# Nanobody design against a cyanobacterial adhesin E-like protein

The target was a surface-adhesin protein E-like domain-containing protein from Cyanophyceae, possibly a single domain of it.

Target sequence: MRLRRLILASITTFFTTLPAAADQWVFVARDHNDIDYYVDPEFVERRHNTVWFWQMSVFPEPDEQGLLARKTYSAMICPLRAWRPVAIARFNVQGELITRTQLSNDEPLQFFTSGSVGEAIWKLVCQTEDFS

Starting nanobody (VHH): QVKLEESGGGLVQAGRSLRLSCAASEHLSSFDIVGWFRQAPGKERESVAVIQVFGGITSYADSVKGRFTISRDNAKKTLYLQMNSLKPEDTAVYYCAAFSYSEGDRFSWGQGTQVTVSS

Backbone model:
């Protein structure tokens, strides 16, 4: 319980202090729907086998609510090749926040396949193939 | 170091079932995540199914949803994978794995058990 509380508190602290500017985004990939994916390498936190980082999806066109970009604070468990979202923030064409959601620690882990955007992100943030 | 030992693999015809077991040297509740991975020749290791121990949440790869079921018996320190409706593409070495955020991010996996699915 204490370790989970410390992990949760650390994640919550990050979420409440989302940077408004000075983000440095590294382009990762564009998918077949023309969505661009980025990772912010400056805010990557590492604990041996787990990486917490910001990723961003930029859509080719705004949706009906004006959503153009989604920033996701994600936890990647590198040796499991698995990840979950921790927090999600949505932005319009002017860069204004539309919504912000803190996700529970019980958010299900997600996997990715070879050749996917998820694998490309994994290769970037995990930086190595050796997990033992 | 936790020891994980897989068993139950073998040669089986497509459409049939197998049940894999993984015996652990310590209680499964000492980990945050337990699960099954597989690796086919020339391919990357992929997660098949995991249990997030706190909360009992299960997650499956899309390729196995509806066919595979992960479960555990805490008293026996054993993790299971029930594999139904097997396909040739399920052919791989299957590994049991356990992960904990505590104590420097413990991660362990076993030696693997071969599953071969013939058409």

The site combined target loop residues R47–N49, N105–L109 and F111 with helical P79 and L80 and strand residues T50, W52, I77, R81 and R84. Numbering is sequential along each chain and follows no antibody scheme. All structures and changes in binding described here were computed, and none was measured.

A script chose each round's mutations and applied them to the working design, meaning the best one so far.

## 1. Q52→S + F107→Y

Binder Q52, in CDR2, hydrogen-bonded to the backbone of target E107 and L109 and packed against L109. Binder F107, in CDR3, rested on target P79 and L80. The pair of mutations was predicted to destabilize the complex greatly and was discarded. No reliable binding arrangement emerged, so contacts could not explain the loss, although serine may be too short to make glutamine's bonds.

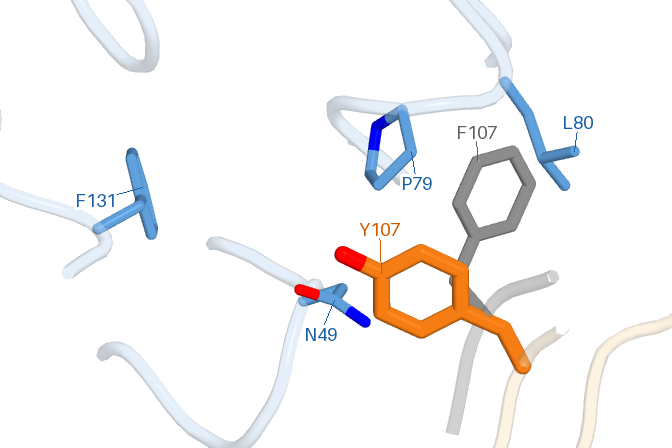
F107→Y, with the old side chain gray, the new one orange, and target N49, P79, L80 and F131 blue. Dashes in these pictures mark polar contacts in a single prediction; only those that persist from model to model count as bonds in the text.

## 2. D32→E + G104→Y

In the binder, CDR1 residue D32 had no steady partner, and CDR3 residue G104 only grazed target H48. The prediction was a less stable complex, so the starting design stayed. E32 likewise found no partner, and Y104 still only brushed H48 despite its large ring. The contacts offered no clear reason for the decline.

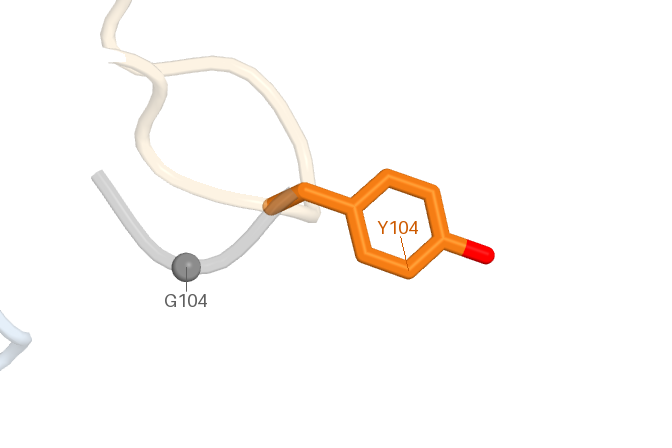
G104→Y, with no target residue near enough to be drawn.

## 3. F54→D + F107→Y

CDR2 residue F54 lay at the edge of target D106, while binder F107 covered target P79 and L80. Together the mutations were predicted to destabilize the complex, and neither was kept. D54 made no steady contact, and Y107 left the helix for target S132. A hydroxyl may suit that nonpolar patch poorly, but its effect was not isolated.

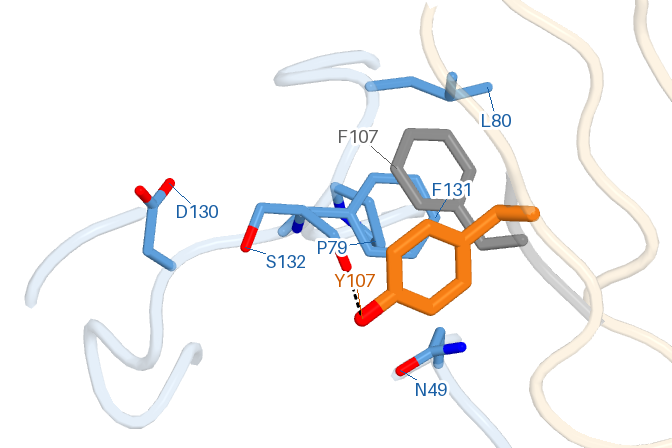
F107→Y near target N49, P79, L80 and D130–S132.

## 4. D105→E + F107→Y

CDR3 residue D105 packed against target R47 and H48 and hydrogen-bonded with N49, and binder F107 lay on target P79 and L80. A large destabilization was predicted, leaving the working design unchanged. The variant could not be placed on the target with confidence. Tyrosine at 107 had now accompanied losses with three different partners, which cast suspicion on it without proving it responsible.

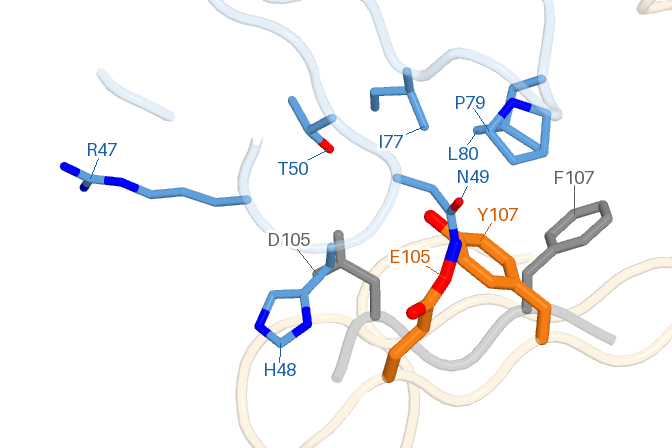
D105→E + F107→Y with target R47–T50, I77, P79 and L80.

## 5. S59→V + Y101→H

CDR2 residue S59 hydrogen-bonded to the backbone of target L109, and CDR3 residue Y101 leaned on target I77. This combination was predicted to destabilize the complex severely and was dropped. V59 reached target F111 but had no hydroxyl for the bond, while H101 only skimmed target T50 and I77. Binder S47 also lost its bond to the backbone of target L80. Either the missing bonds or the thinner packing could have contributed.

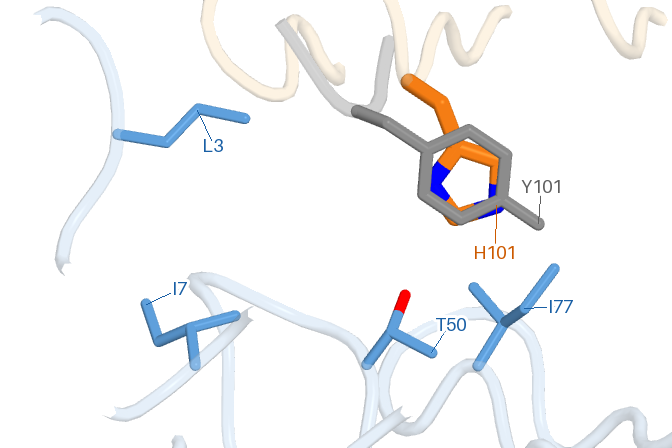
Y101→H with target L3, I7, T50 and I77.

## 6. S59→T

Binder S59, whose hydroxyl bonded to the backbone of target L109, was mutated alone. Threonine was predicted to stabilize the complex and entered the working design. T59 packed against target F111, and binder F99 and D105 gained contact with target T50. The L109 bond was absent from this model but appeared in later ones containing T59. Threonine probably helped by adding a methyl group beside an aromatic ring while retaining a hydroxyl.

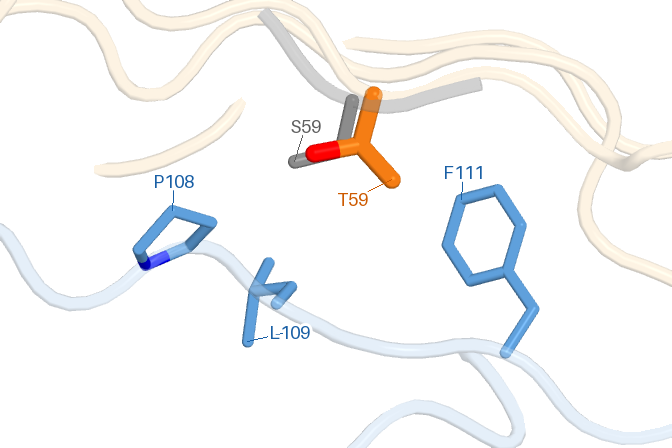
S59→T beside target P108, L109 and F111.

## 7. I57→K + F99→T

CDR2 residue I57 lay against target D106 and P108, and CDR3 residue F99 against target T50 and I77. The modelled complex was strongly destabilized, and both mutations were rejected. K57 kept only the D106 contact, with no salt bridge. T99 exchanged its packing for a hydrogen bond to target N49, while binder D105 lost bonds to target N49 and T50. Polar groups apparently failed to compensate for lost hydrophobic contact at one or both positions.

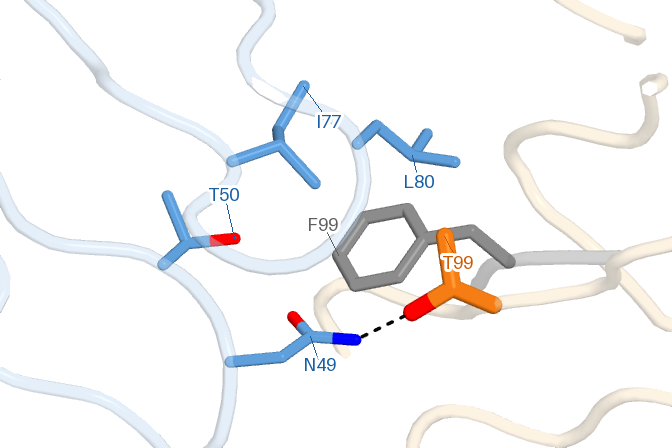
F99→T among target N49, T50, I77 and L80.

## 8. Y101→F

In the working design, binder Y101 now packed against target W52. Removing its hydroxyl was predicted to destabilize the complex, so tyrosine stayed. F101 touched target T50, W52 and I77, but binder framework residues R45 and S47 lost their hydrogen bonds to target R81 and L80, respectively. Broader local packing may have come at the expense of the fit elsewhere.

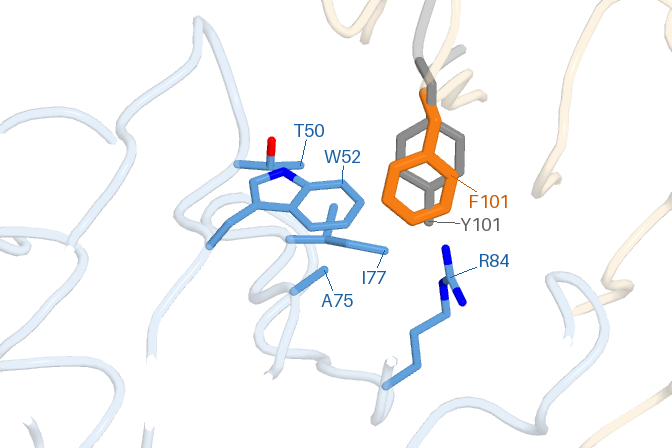
Y101→F with target T50, W52, A75, I77 and R84.

## 9. D105→E + F107→L

Binder D105 touched target R47 and hydrogen-bonded with N49 and T50, while binder F107 sat on target P79 and L80. These mutations were predicted to stabilize the complex, and both were carried forward.

E105 bonded to the backbone of target N49 and the side chains of N49 and T50. L107 retained target P79, which binder W109 also reached, and binder F99 gained target N49 and L80. Glutamate's reach may have suited the polar loop, and the smaller leucine may have let its neighbors settle closer. The contrast with round 4 suggested that leucine suited 107 better than tyrosine, although position 59 also differed.

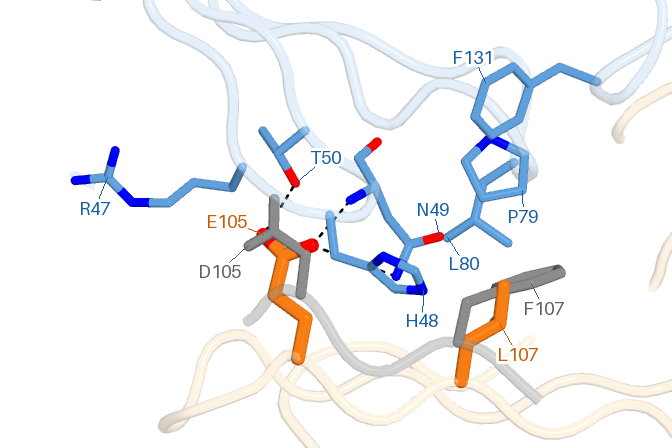
D105→E + F107→L with target R47–T50, P79, L80 and F131.

## 10. T59→R + Y101→V

Binder T59 bonded to the backbone of target L109 and touched F111, and binder Y101 rested on target I77. The calculation indicated a heavily destabilized complex, and the pair was set aside. With no dependable structure, the cause remained open. Arginine might have crowded a small space, or valine might have fallen short of the surface that tyrosine reached.

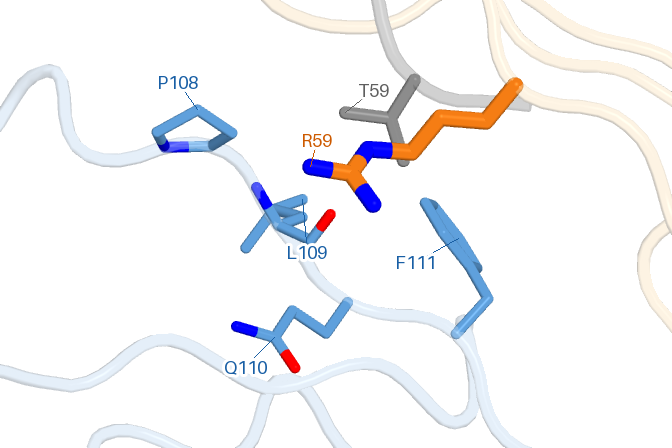
T59→R beside target P108, L109, Q110 and F111.

## 11. E105→P

Binder E105 held target N49 and T50 through hydrogen bonds. Proline was predicted to destabilize the complex sharply, so glutamate was retained. P105 made none of those bonds and only glanced off target H48. Proline has neither a polar side chain nor a backbone NH, and it restricts loop shape, any of which could have undone the pairing with the target loop.

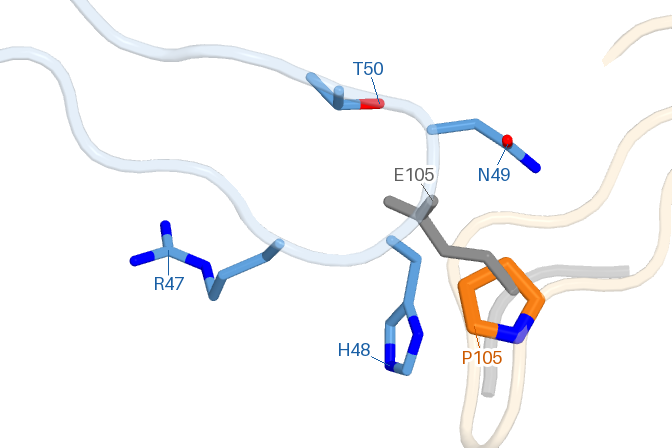
E105→P facing target R47, H48, N49 and T50.

## 12. F54→Y + E105→A

Binder F54 made marginal contact with target D106, and binder E105 was bonded to target N49 and T50. Destabilization was predicted, and the working design stood. Y54 remained peripheral, while A105 packed on target H48 without glutamate's hydrogen bonds. Their loss seemed the likelier cause. The penalty was milder than with proline, perhaps because alanine leaves the backbone freer, though the second mutation blurred the comparison.

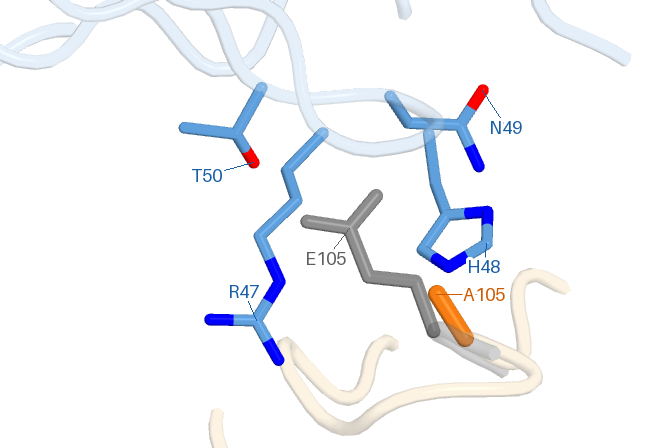
E105→A alongside target R47, H48, N49 and T50.

## 13. F54→D + G104→D

Both binder residues sat on the fringe, F54 brushing target D106 and G104 brushing target H48. The two aspartates were predicted to stabilize the complex and joined the working design.

D54 still scarcely met the target. D104, however, packed against H48 and hydrogen-bonded to it through both backbone and side chain. Neighboring E105 gained backbone-mediated bonds with target H48 and N49 while giving up its bond to the N49 side chain. This pointed to closer pairing of the two loops as the benefit, although neither mutation was tested alone.

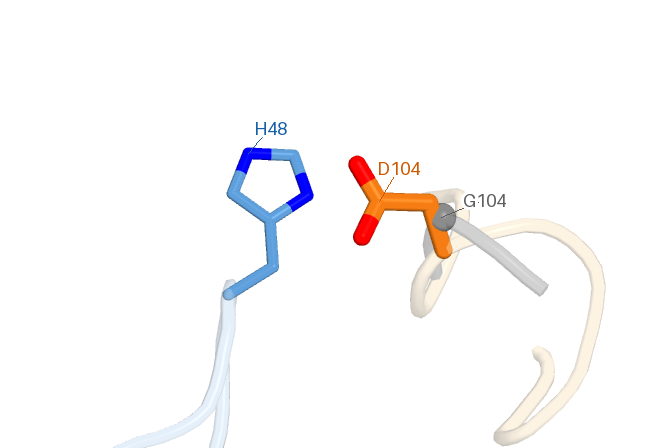
G104→D next to target H48.

## 14. Q52→N + F99→R

Binder Q52 bonded to the backbone of target E107 and L109 and packed on P108 and L109. Binder F99 covered target I77 and L80. The mutations were predicted to destabilize the complex greatly and were not adopted. No trustworthy placement was found. Asparagine's shorter reach and arginine's charge against a hydrophobic patch were both plausible causes that could not be separated.

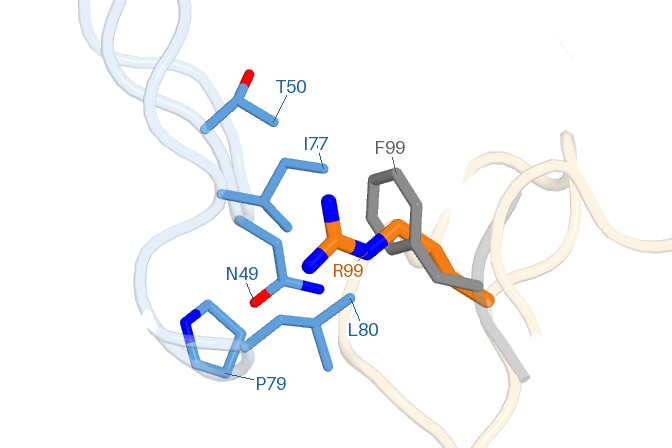
F99→R, with the variant laid onto the earlier design's pose, near target N49, T50, I77, P79 and L80.

## 15. V50→I + L107→I

CDR2 residue V50 touched target F111, and binder L107 touched target P79. The computed complex became less stable, so neither isoleucine was kept. Both preserved the old contacts, with I50 adding target L109 and I107 adding target L80. The contacts did not explain the loss, a reminder that touching more residues need not mean a better fit.

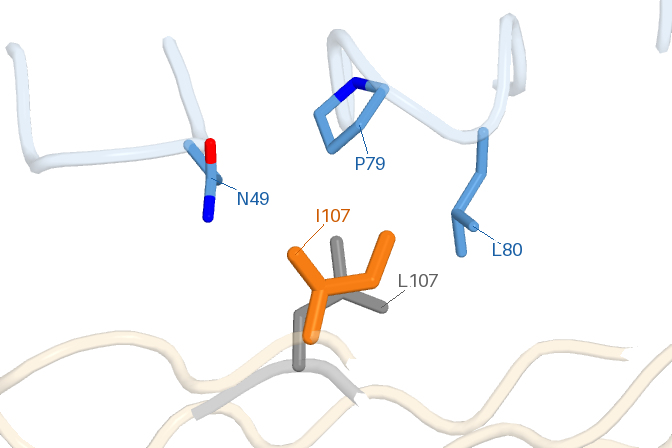
L107→I with target N49, P79 and L80.

## 16. F99→V

The ring of binder F99 spanned target I77 and L80. Valine was predicted to destabilize the complex by a wide margin, and phenylalanine remained. V99 kept L80 but no longer reached I77. Hydrophobic character alone therefore seemed insufficient, and the position probably needed a large nonpolar side chain. That reading also fitted the paired losses involving threonine and arginine.

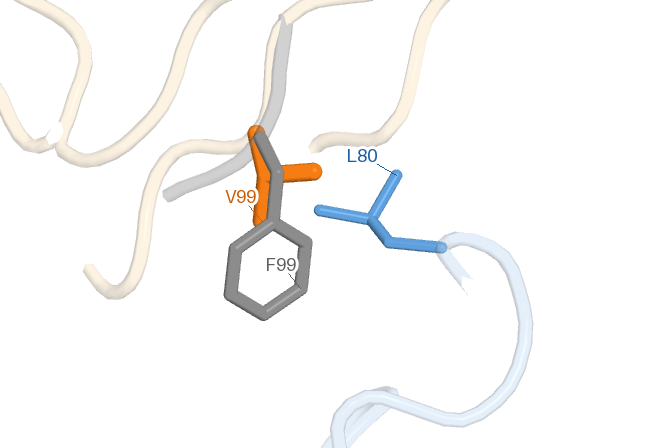
F99→V beside target L80, with the old binder laid onto the new pose.

## 17. I33→S

CDR1 residue I33 packed against target L109. Serine was predicted to cause a large destabilization and was discarded. S33 had no steady contact, and the nanobody shifted on the target. Binder R45, S47 and Q52 lost hydrogen bonds to target R81, L80 and E107, respectively. Isoleucine appeared to act as a hydrophobic wedge that kept other contacts aligned.

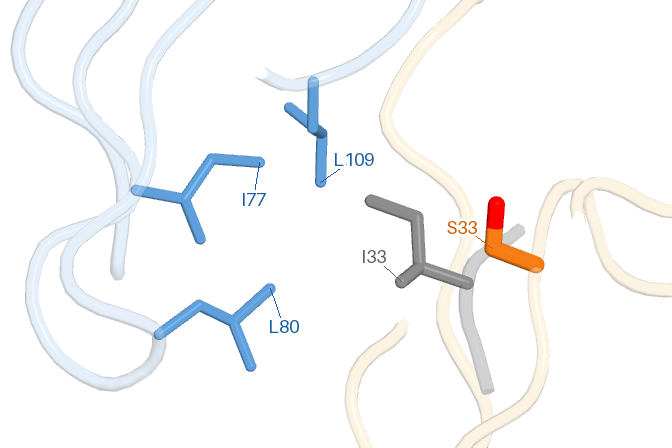
I33→S with target I77, L80 and L109.

## 18. I33→M

Binder I33, resting on target L109, was next exchanged for a longer, unbranched side chain. Methionine was predicted to destabilize the complex, less severely than serine, and was not retained. M33 packed on target L80 and L109, yet the nanobody again shifted, and its S47, Q52 and T59 lost bonds to the target backbone. Isoleucine's branched shape probably mattered as well as its hydrophobicity.

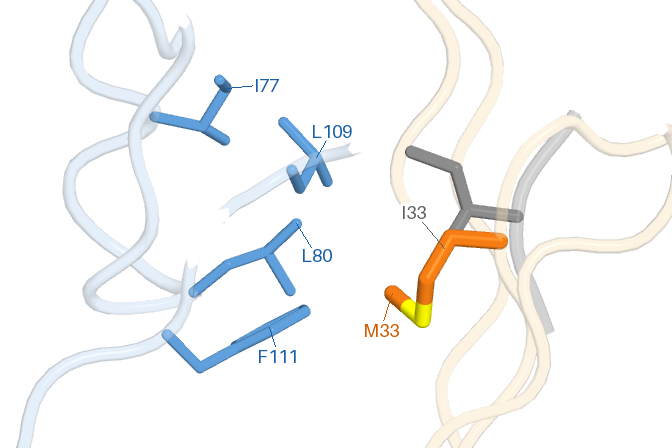
I33→M with target I77, L80, L109 and F111.

## The resulting design

The best design came from round 13 and carried F54→D + S59→T + G104→D + D105→E + F107→L. It was predicted to form a far more stable complex than the starting nanobody, with a confidently modelled interface.

Final sequence: QVKLEESGGGLVQAGRSLRLSCAASEHLSSFDIVGWFRQAPGKERESVAVIQVDGGITTYADSVKGRFTISRDNAKKTLYLQMNSLKPEDTAVYYCAAFSYSEDERLSWGQGTQVTVSS

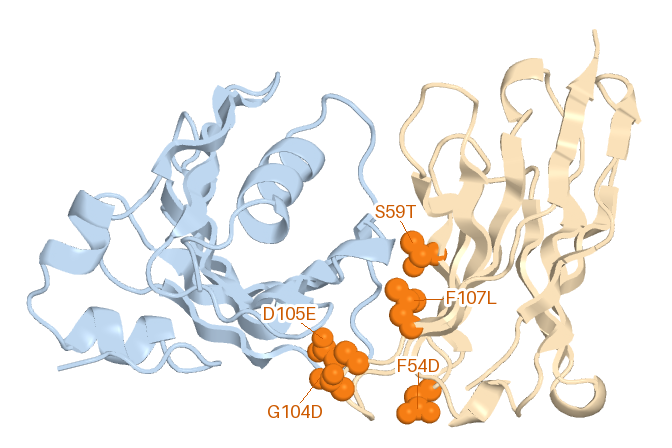
The whole final complex, with the target pale blue, the binder pale orange, and side chains that differ from the start as orange spheres.

## What this target wants from a binder

Along target R47–T50, the predictions favored hydrogen-bonding partners in CDR3, with aspartate at binder 104 and glutamate at 105. Both arrived in paired mutations, so their individual gains remained uncertain.

Over target I77, P79 and L80, they favored shaped hydrophobic packing from binder F99 and L107, with framework F37 and W109 alongside. Tyrosine was preferred at nearby binder position 101, even over phenylalanine.

Along target D106–F111, the favored binder supplied branched nonpolar residues at 33, 50 and 57, a glutamine at 52 that reached the target backbone, and a threonine at 59 that could both bond and pack. Binder position 54 stayed peripheral, with no clear preference.

The predictions argued against proline at binder 105, shrinking F99 and replacing I33, and less directly against tyrosine at 107 or shortening Q52. They also disfavored variants that gained packing while losing the hydrogen bonds of binder R45, S47 or Q52.